Mutating a minibinder against a YchJ-like domain

A phenylalanine on a beta strand is the most distinctive residue of this site, an aromatic ring among valines, glutamates and a histidine, with a short loop alongside. The site belongs to a YchJ-like middle NTF2-like domain-containing protein from Pseudomonadota, and its partner here is a 64-residue minibinder. All structures are modeled rather than measured, so read every effect on binding as a prediction.

Target sequence: MLLCPCGSQNTYEKCCGLYLDSHQMPQTPEQLMRSRYTAYSLGKIEYIKCTMKGKALIGFNEFEAAQWAKRVKWIDLKVIKSEIPATNVGFVEFAARFSEQNQMQLIHEVSEFHKENGRWYYVCGVHKPNLNKIPKLQVARNAPCPCGSGKKFKNCHAK

Starting binder sequence: SEEAAKFVVDSARASFNSPDASEEEKASYREVLEELVREYDEAGGEKSENQRRYIRQARELLAQ

Co-folded model of the target and the binder:
Amino acid sequence: MLLCPCGSQNTYEKCCGLYLDSHQMPQTPEQLMRSRYTAYSLGKIEYIKCTMKGKALIGFNEFEAAQWAKRVKWIDLKVIKSEIPATNVGFVEFAARFSEQNQMQLIHEVSEFHKENGRWYYVCGVHKPNLNKIPKLQVARNAPCPCGSGKKFKNCHAK
Amino acid sequence: SEEAAKFVVDSARASFNSPDASEEEKASYREVLEELVREYDEAGGEKSENQRRYIRQARELLAQ
Repeated sequence: MLLCPCGSQNTYEKCCGLYLDSHQMPQTPEQLMRSRYTAYSLGKIEYIKCTMKGKALIGFNEFEAAQWAKRVKWIDLKVIKSEIPATNVGFVEFAARFSEQNQMQLIHEVSEFHKENGRWYYVCGVHKPNLNKIPKLQVARNAPCPCGSGKKFKNCHAK
Repeated sequence: SEEAAKFVVDSARASFNSPDASEEEKASYREVLEELVREYDEAGGEKSENQRRYIRQARELLAQ
């Protein structure tokens, strides 16, 4: 019924729900990246942990990730580019907006994925130059939500 | 693309040169570099100068 949080325009059950609830394996880096975004938005931190290897996993603190997931409200995700230069390595460039304490922030990242034993894993990300620093934009709680839902910010991405 | 090849080579080099990278991580990058070179060798058509350079760098990393 509801659209998937990842912005694919498919229902959750036919999109990220396949990976998060039905335990199907993402077949592409983009599917994995979208499912990890949705997992953060739903607080499914075990999925985040289980889909990492390498540098990403070594630096991962599950408790801190859970606390962060509770504090942030994701606004939207835009996948900019996805490439698989070889069978076992892929990259996804994306921009994701989120709200923390009524301030909109942007992540613009090129994420690296490796395929190991038939499964894709997130291994690290690189923030794009000149886009790693974004100004924090205060959004009034009664203003329209930046996501375009038509709801007030306080009733959408500032809950 | 040649941008993707560059990123693969740069990531692998950073891993191989890192004193903190695990042997598992380095092994993963060896597999990635091997596949990158294999895909390049199997691809038909004309290769750009930059692609040839990045593949040469991948082979050099694999040789160490």

The binder meets the target with two helices. On the first, Phe7 and Val8 rest against the target's Phe91. The second runs from the target's Glu112, His114 and Glu116 toward its loop of Pro85 to Asn88. Each trial mutates the reference, meaning the best binder so far, and is judged against it. The starting design is the first reference.

Trial 1 combines Ser11→Arg in the first helix with Glu35→Asn in the second, and predicted binding is greatly improved. Ser11 made a hydrogen bond to the target's Glu112, which positively charged Arg11 turns into a salt bridge. Asn35 gives up the glutamate's contacts with target Ala86 and Thr87 and hydrogen bonds to Asn88, while the binder's Glu39 picks up the backbone of Thr87. Either mutation could account for the gain, and both enter the reference.

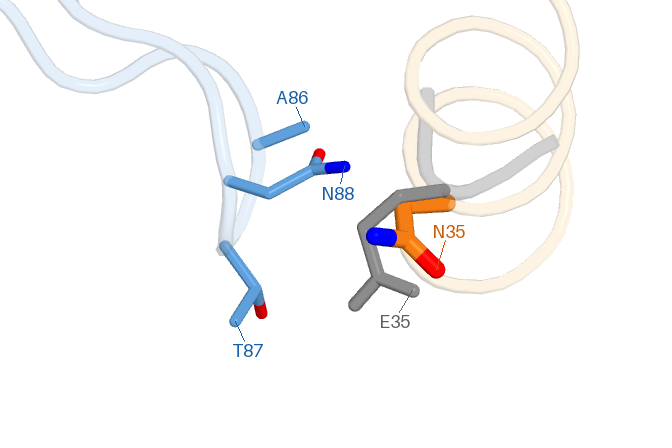
Glu35→Asn near target Ala86, Thr87 and Asn88, with the old side chain gray, the new one orange and target residues blue. Only one of the repeated predictions is pictured each time, with dashes for its possible hydrogen bonds; a bond that most other predictions lack is treated as absent in the text.

Trial 2 makes Glu25→Asp and Ser28→Lys in the second helix, and the pair is predicted to be very harmful. Glu25 only grazed the target's Lys55, whereas Asp25 lies near the like charge of target Glu116. Lys28 trades a hydrogen bond to target His114 for a salt bridge with Glu116 and contact with Asn88, Val89 and His114. The binder's Val8, Asn35 and Leu36 all lose contacts, so repulsion or crowding may outweigh the new bridge. Neither mutation is kept.

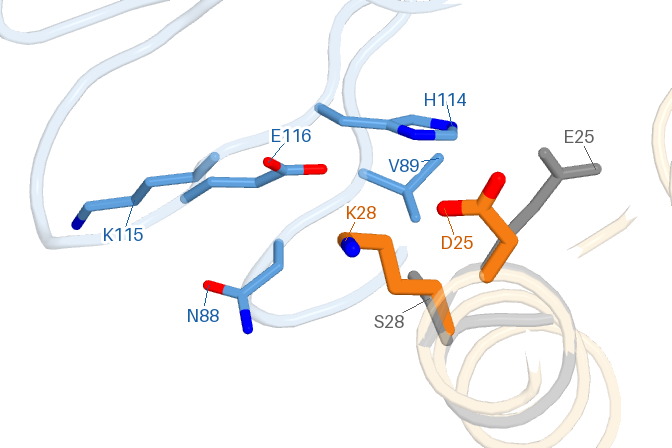
Ser28→Lys and Glu25→Asp near target Asn88, Val89, His114 and Glu116, with the old binder laid onto the new pose.

In trial 3, Phe7→Arg in the first helix is predicted to be helpful. Arg7 keeps the old ring's contact with target Phe91 and also reaches Val110, while the binder's Leu36 regains target Pro85. Arginine has a long hydrocarbon stem that can cover nonpolar surface, which may compensate for bringing its charge near the target's Lys128. Arg7 joins the reference.

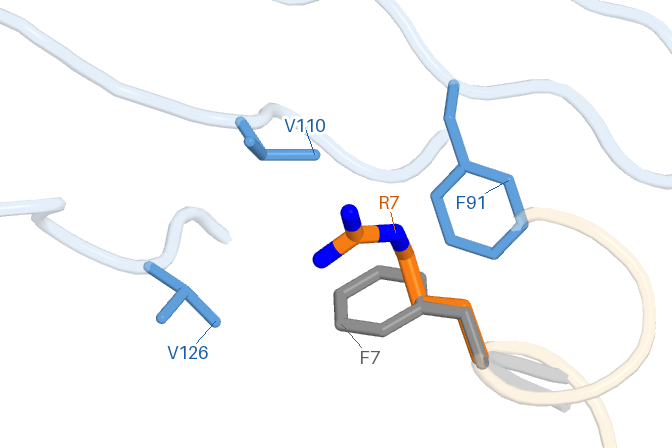
Phe7→Arg beside target Phe91, Val110 and Val126.

Trial 4 pairs Ser1→Arg at the N terminus with Leu36→Phe in the second helix, and predicted binding is essentially unchanged. Arg1 keeps a backbone hydrogen bond to target Glu83 but lacks the one from serine's side chain. Phe36 touches target Ala86, where leucine also touched Pro85, so the larger ring seems to add nothing. The reference stands.

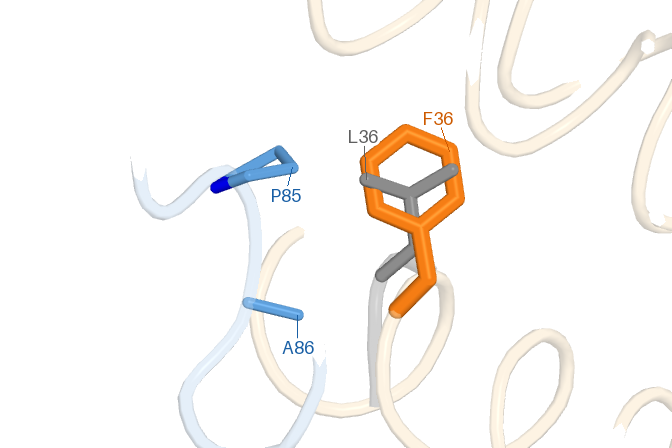
Leu36→Phe beside target Pro85 and Ala86.

With Glu31→Tyr and Glu39→Tyr in the second helix, the design of trial 5 is predicted to bind far worse. Tyr31 lies against target Asn88 more fully than glutamate did. Tyr39, however, loses Glu39's hydrogen bonds to the backbone and side chain of target Thr87 and only skims Pro85 and Ala86. That loss is the likelier cause, though the pair does not isolate it. Both are dropped.

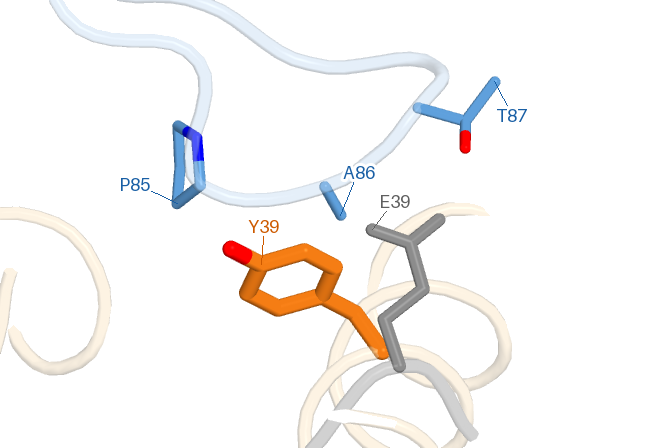
Glu39→Tyr beside target Pro85, Ala86 and Thr87.

Trial 6 makes Tyr29→Asn in the second helix, and predicted binding is reduced. Tyrosine lays its ring against the target's Glu112 and His114 and hydrogen bonds to Glu112. Asparagine can form hydrogen bonds too, but it appears too short here and only brushes His114. New contacts elsewhere do not make up the difference, and Tyr29 stays.

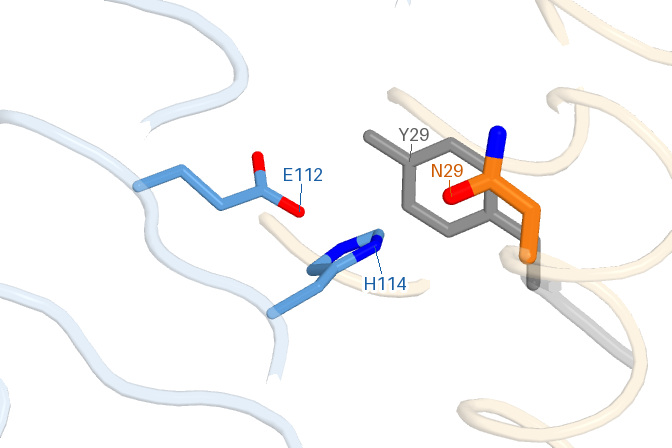
Tyr29→Asn beside target Glu112 and His114.

Trial 7 brings Glu25→Thr together with Glu39→Phe and is predicted to be very harmful. Thr25 has no lasting target contact, but Glu25 had little to lose. Phe39, whose ring cannot replace the hydrogen bonds to target Thr87, scarcely meets Pro85. Suspicion again falls on position 39, still without a clean test, and the reference is retained.

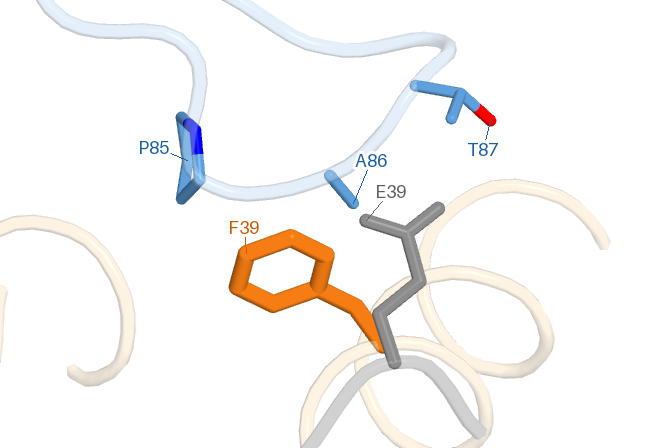
Glu39→Phe beside target Pro85, Ala86 and Thr87.

In trial 8, the design carrying Asn35→Ser is predicted to bind better. Serine keeps the hydrogen bond to target Asn88 with a smaller side chain. Along the same helix, Ser28 gains a hydrogen bond to target Glu116, the backbone of Glu31 bonds to target Asn88, and Val32 reaches target His114. The shorter residue may let the helix settle more snugly. Ser35 is carried forward.

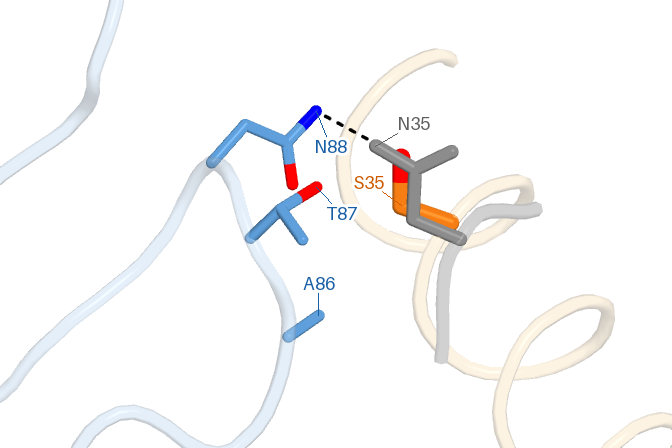
Asn35→Ser beside target Ala86, Thr87 and Asn88.

Trial 9, Glu31→Asp, is predicted to be harmless but no improvement. Both residues hydrogen bond to target Asn88 through their backbone, which probably explains why shortening the side chain matters so little. The reference keeps Glu31.

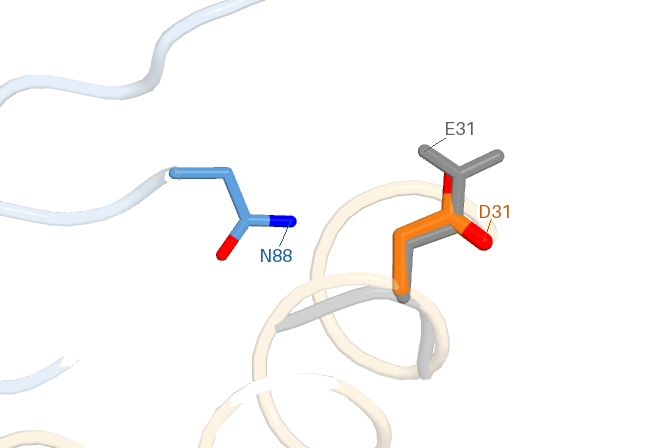
Glu31→Asp beside target Asn88.

Trial 10 makes Arg11→His and leaves predicted binding about the same. Histidine still lies against target Glu112, with a hydrogen bond in place of the salt bridge. This suggests that a polar residue in close contact can serve without a full positive charge. Arg11 remains.

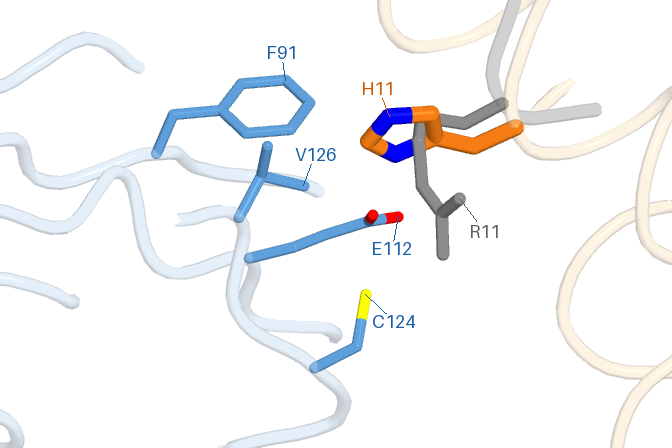
Arg11→His among target Phe91, Glu112, Cys124 and Val126.

For trial 11 the mutation is Glu39→Ile, and it is predicted to be harmful. Isoleucine preserves contact with target Ala86 but loses the hold on Thr87. Position 39 now changes alone, which supports the inference from the tyrosine and phenylalanine variants that this loop favors a flexible hydrogen bond acceptor over nonpolar bulk. Glu39 is retained.

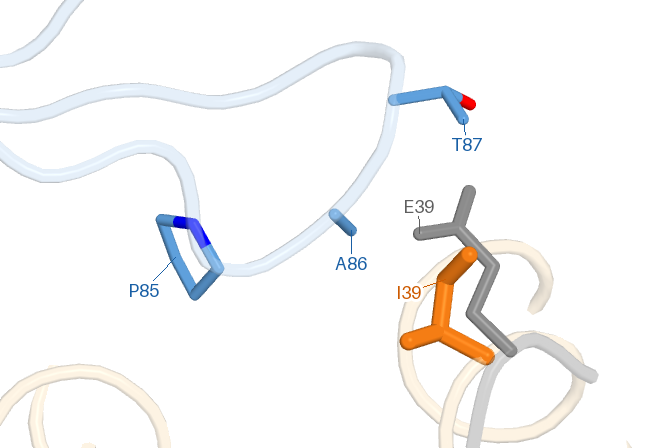
Glu39→Ile beside target Pro85, Ala86 and Thr87.

Trial 12 places Val32→Ser in the middle of the second helix, and predicted binding is reduced. Valine sits against the target's Val89 and His114. Serine leaves both for a hydrogen bond to Asn88, and the binder's Val8 also loses Val89. The polar bond seems a poor exchange for that nonpolar packing, and the mutation is discarded.

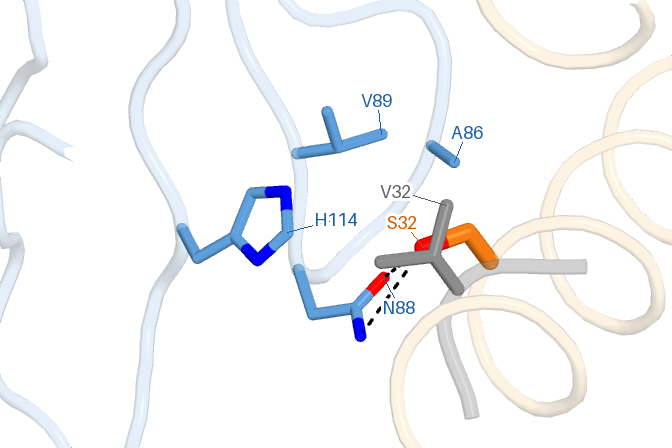
Val32→Ser among target Ala86, Asn88, Val89 and His114.

Leu36→Ala, in trial 13, gives a design predicted to bind far worse. Leucine covers the target's Pro85 and Ala86, while alanine hardly reaches Ala86. The binder's Glu31 and Ser35 also lose their hydrogen bonds to target Asn88, so bulk at position 36 may steady the helix against the whole loop. That would fit the tolerance of phenylalanine in trial 4. Leu36 stays.

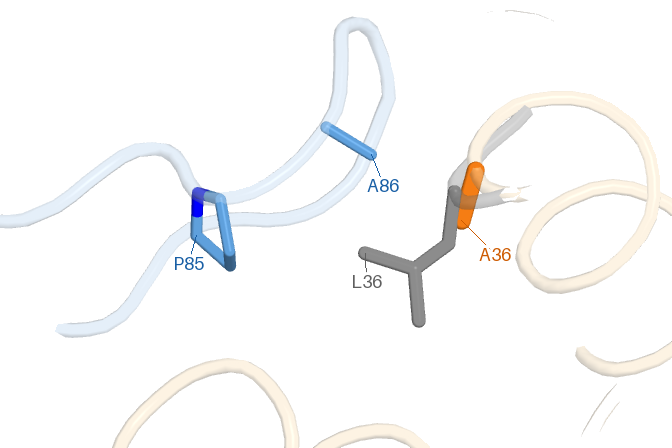
Leu36→Ala beside target Pro85 and Ala86.

Trial 14 combines Ser28→Glu and Tyr29→Leu, a pair predicted to be harmful. Glu28 keeps a hydrogen bond to target His114, loses the one to Glu116 and forms a salt bridge with the target's Lys53. Leu29 has no hydroxyl and makes only glancing contact with target Glu112 and His114. Given trial 6, losing tyrosine may be explanation enough, but the effect of Glu28 is unresolved. Neither is adopted.

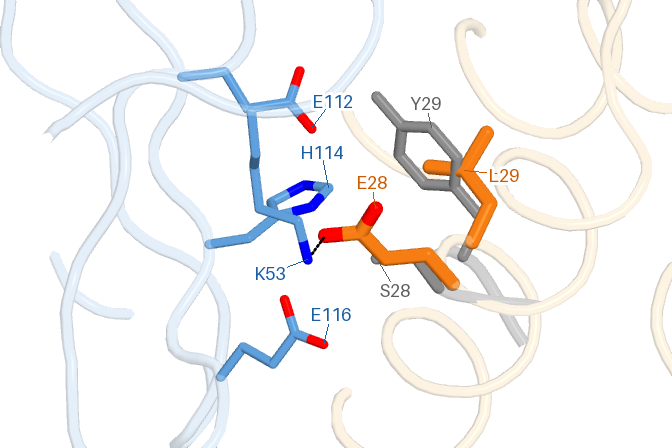
Ser28→Glu and Tyr29→Leu near target Lys53, Glu112, His114 and Glu116.

In trial 15, Val32→Ile leaves predicted binding roughly unchanged. Isoleucine preserves valine's contacts with target Val89 and His114 and adds Asn88, although the binder's Ser28 and Glu31 each shed a hydrogen bond. Set beside the serine result, this suggests that nonpolar character matters more here than exact size. Val32 remains in the reference.

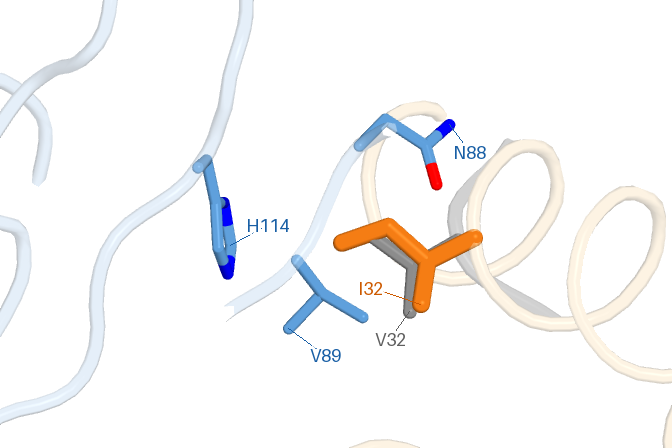
Val32→Ile beside target Asn88, Val89 and His114.

Trial 16 makes Tyr29→Gln, and the design is predicted to bind worse. Though longer than asparagine, glutamine also misses the hydrogen bond to target Glu112 and only grazes His114. The binder's contacts with the target loop thin as well. Tyrosine's combination of a broad ring and a distant hydroxyl appears hard to replace, and it is kept.

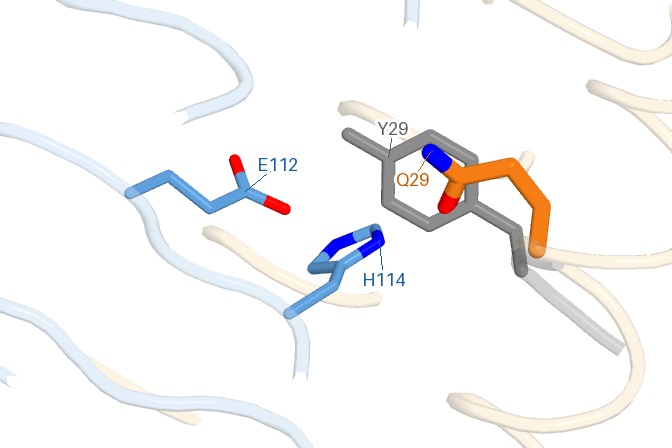
Tyr29→Gln beside target Glu112 and His114.

Trial 17 joins Ser1→Arg with Val8→Phe in the first helix, and predicted binding is sharply reduced. Arg1 leaves target Glu83 for the backbone of Ile84 and Pro85. Phe8 keeps target Val89 and Phe91 but loses Pro85, as does the binder's Leu36, and Arg7 comes off target Val110. Since Arg1 was tolerated in trial 4, an oversized ring at position 8 is the more plausible cause, though it is not tested alone. Both are set aside.

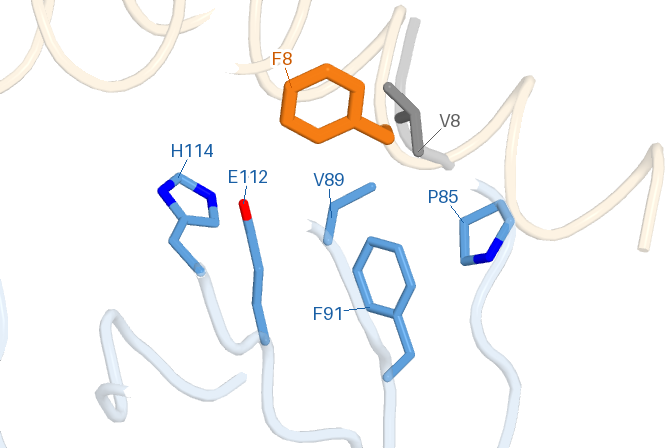
Val8→Phe among target Pro85, Val89, Phe91, Glu112 and His114.

Ser1→Asn, in trial 18, is predicted to be harmless, with no gain. Serine's hydrogen bond to target Glu83 disappears, and asparagine finds no stable partner. Chain ends are often mobile, so this bond may be worth little. Ser1 is retained.

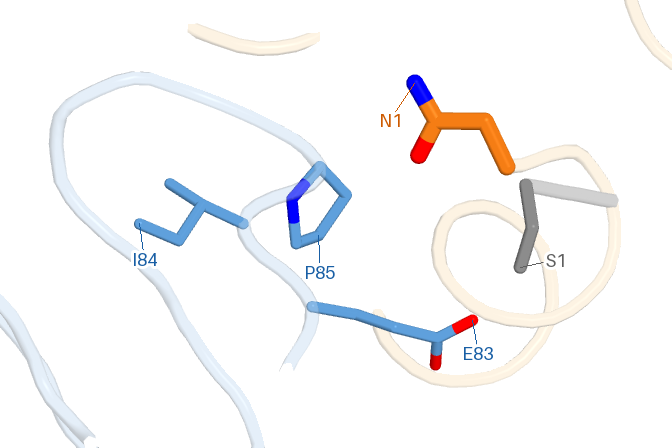
Ser1→Asn near target Glu83, Ile84 and Pro85.

Trial 19 makes Glu25→Gln, and predicted binding is about unchanged. A faint contact with the target's Lys55 gives way to contact with its Gly54. The binder's Glu24 gains a salt bridge with target Lys53, while Val8 loses target Pro85. These shifts appear either minor or offsetting, and the reference stands.

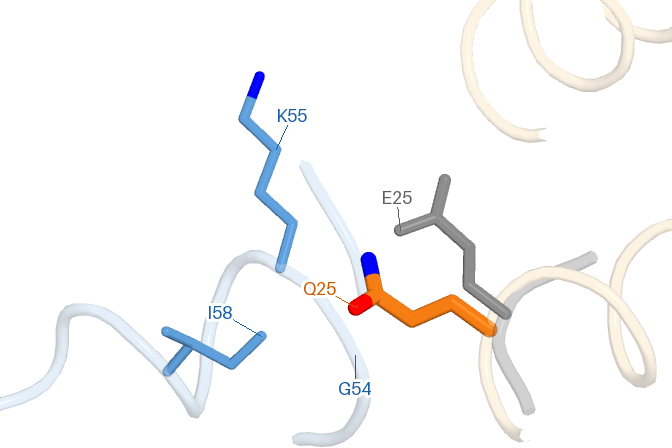
Glu25→Gln near target Gly54, Lys55 and Ile58.

The best design overall is the reference set in trial 8. It carries Phe7→Arg, Ser11→Arg and Glu35→Ser, has a confidently modeled interface, and is predicted to bind far better than the start.

Final binder sequence: SEEAAKRVVDRARASFNSPDASEEEKASYREVLESLVREYDEAGGEKSENQRRYIRQARELLAQ

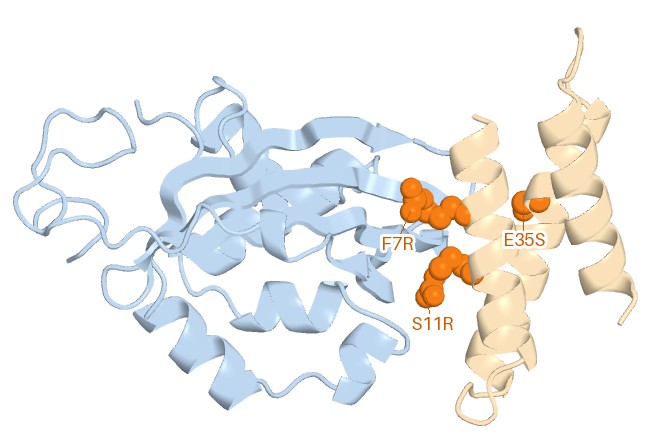
The whole final complex, with the target pale blue, the binder pale orange and the side chains that differ from the start as orange spheres.

Against this target, the predictions favor a well-fitted nonpolar center on the binder: leucine-like bulk at position 36 over target Pro85 and Ala86, valine or isoleucine at 32 against target Val89 and His114, and probably a compact valine at 8. Around that center they favor Tyr29 against target Glu112 and His114, and Glu39 hydrogen bonded to target Thr87. They also prefer arginine at 7 across target Phe91 and Val110, arginine or histidine at 11 facing target Glu112, and a small serine at 35 for target Asn88.

Binder positions 1, 25 and 31 each tolerate a conservative change. The predictions argue against shrinking Leu36, putting serine at 32, or replacing Tyr29 or Glu39 with side chains that lose their hydrogen bonds. Less certainly, because the evidence comes from paired mutations, they also disfavor a large ring at 8, a long charged residue in place of Ser28, and an aspartate at 25 close to the target's Glu116.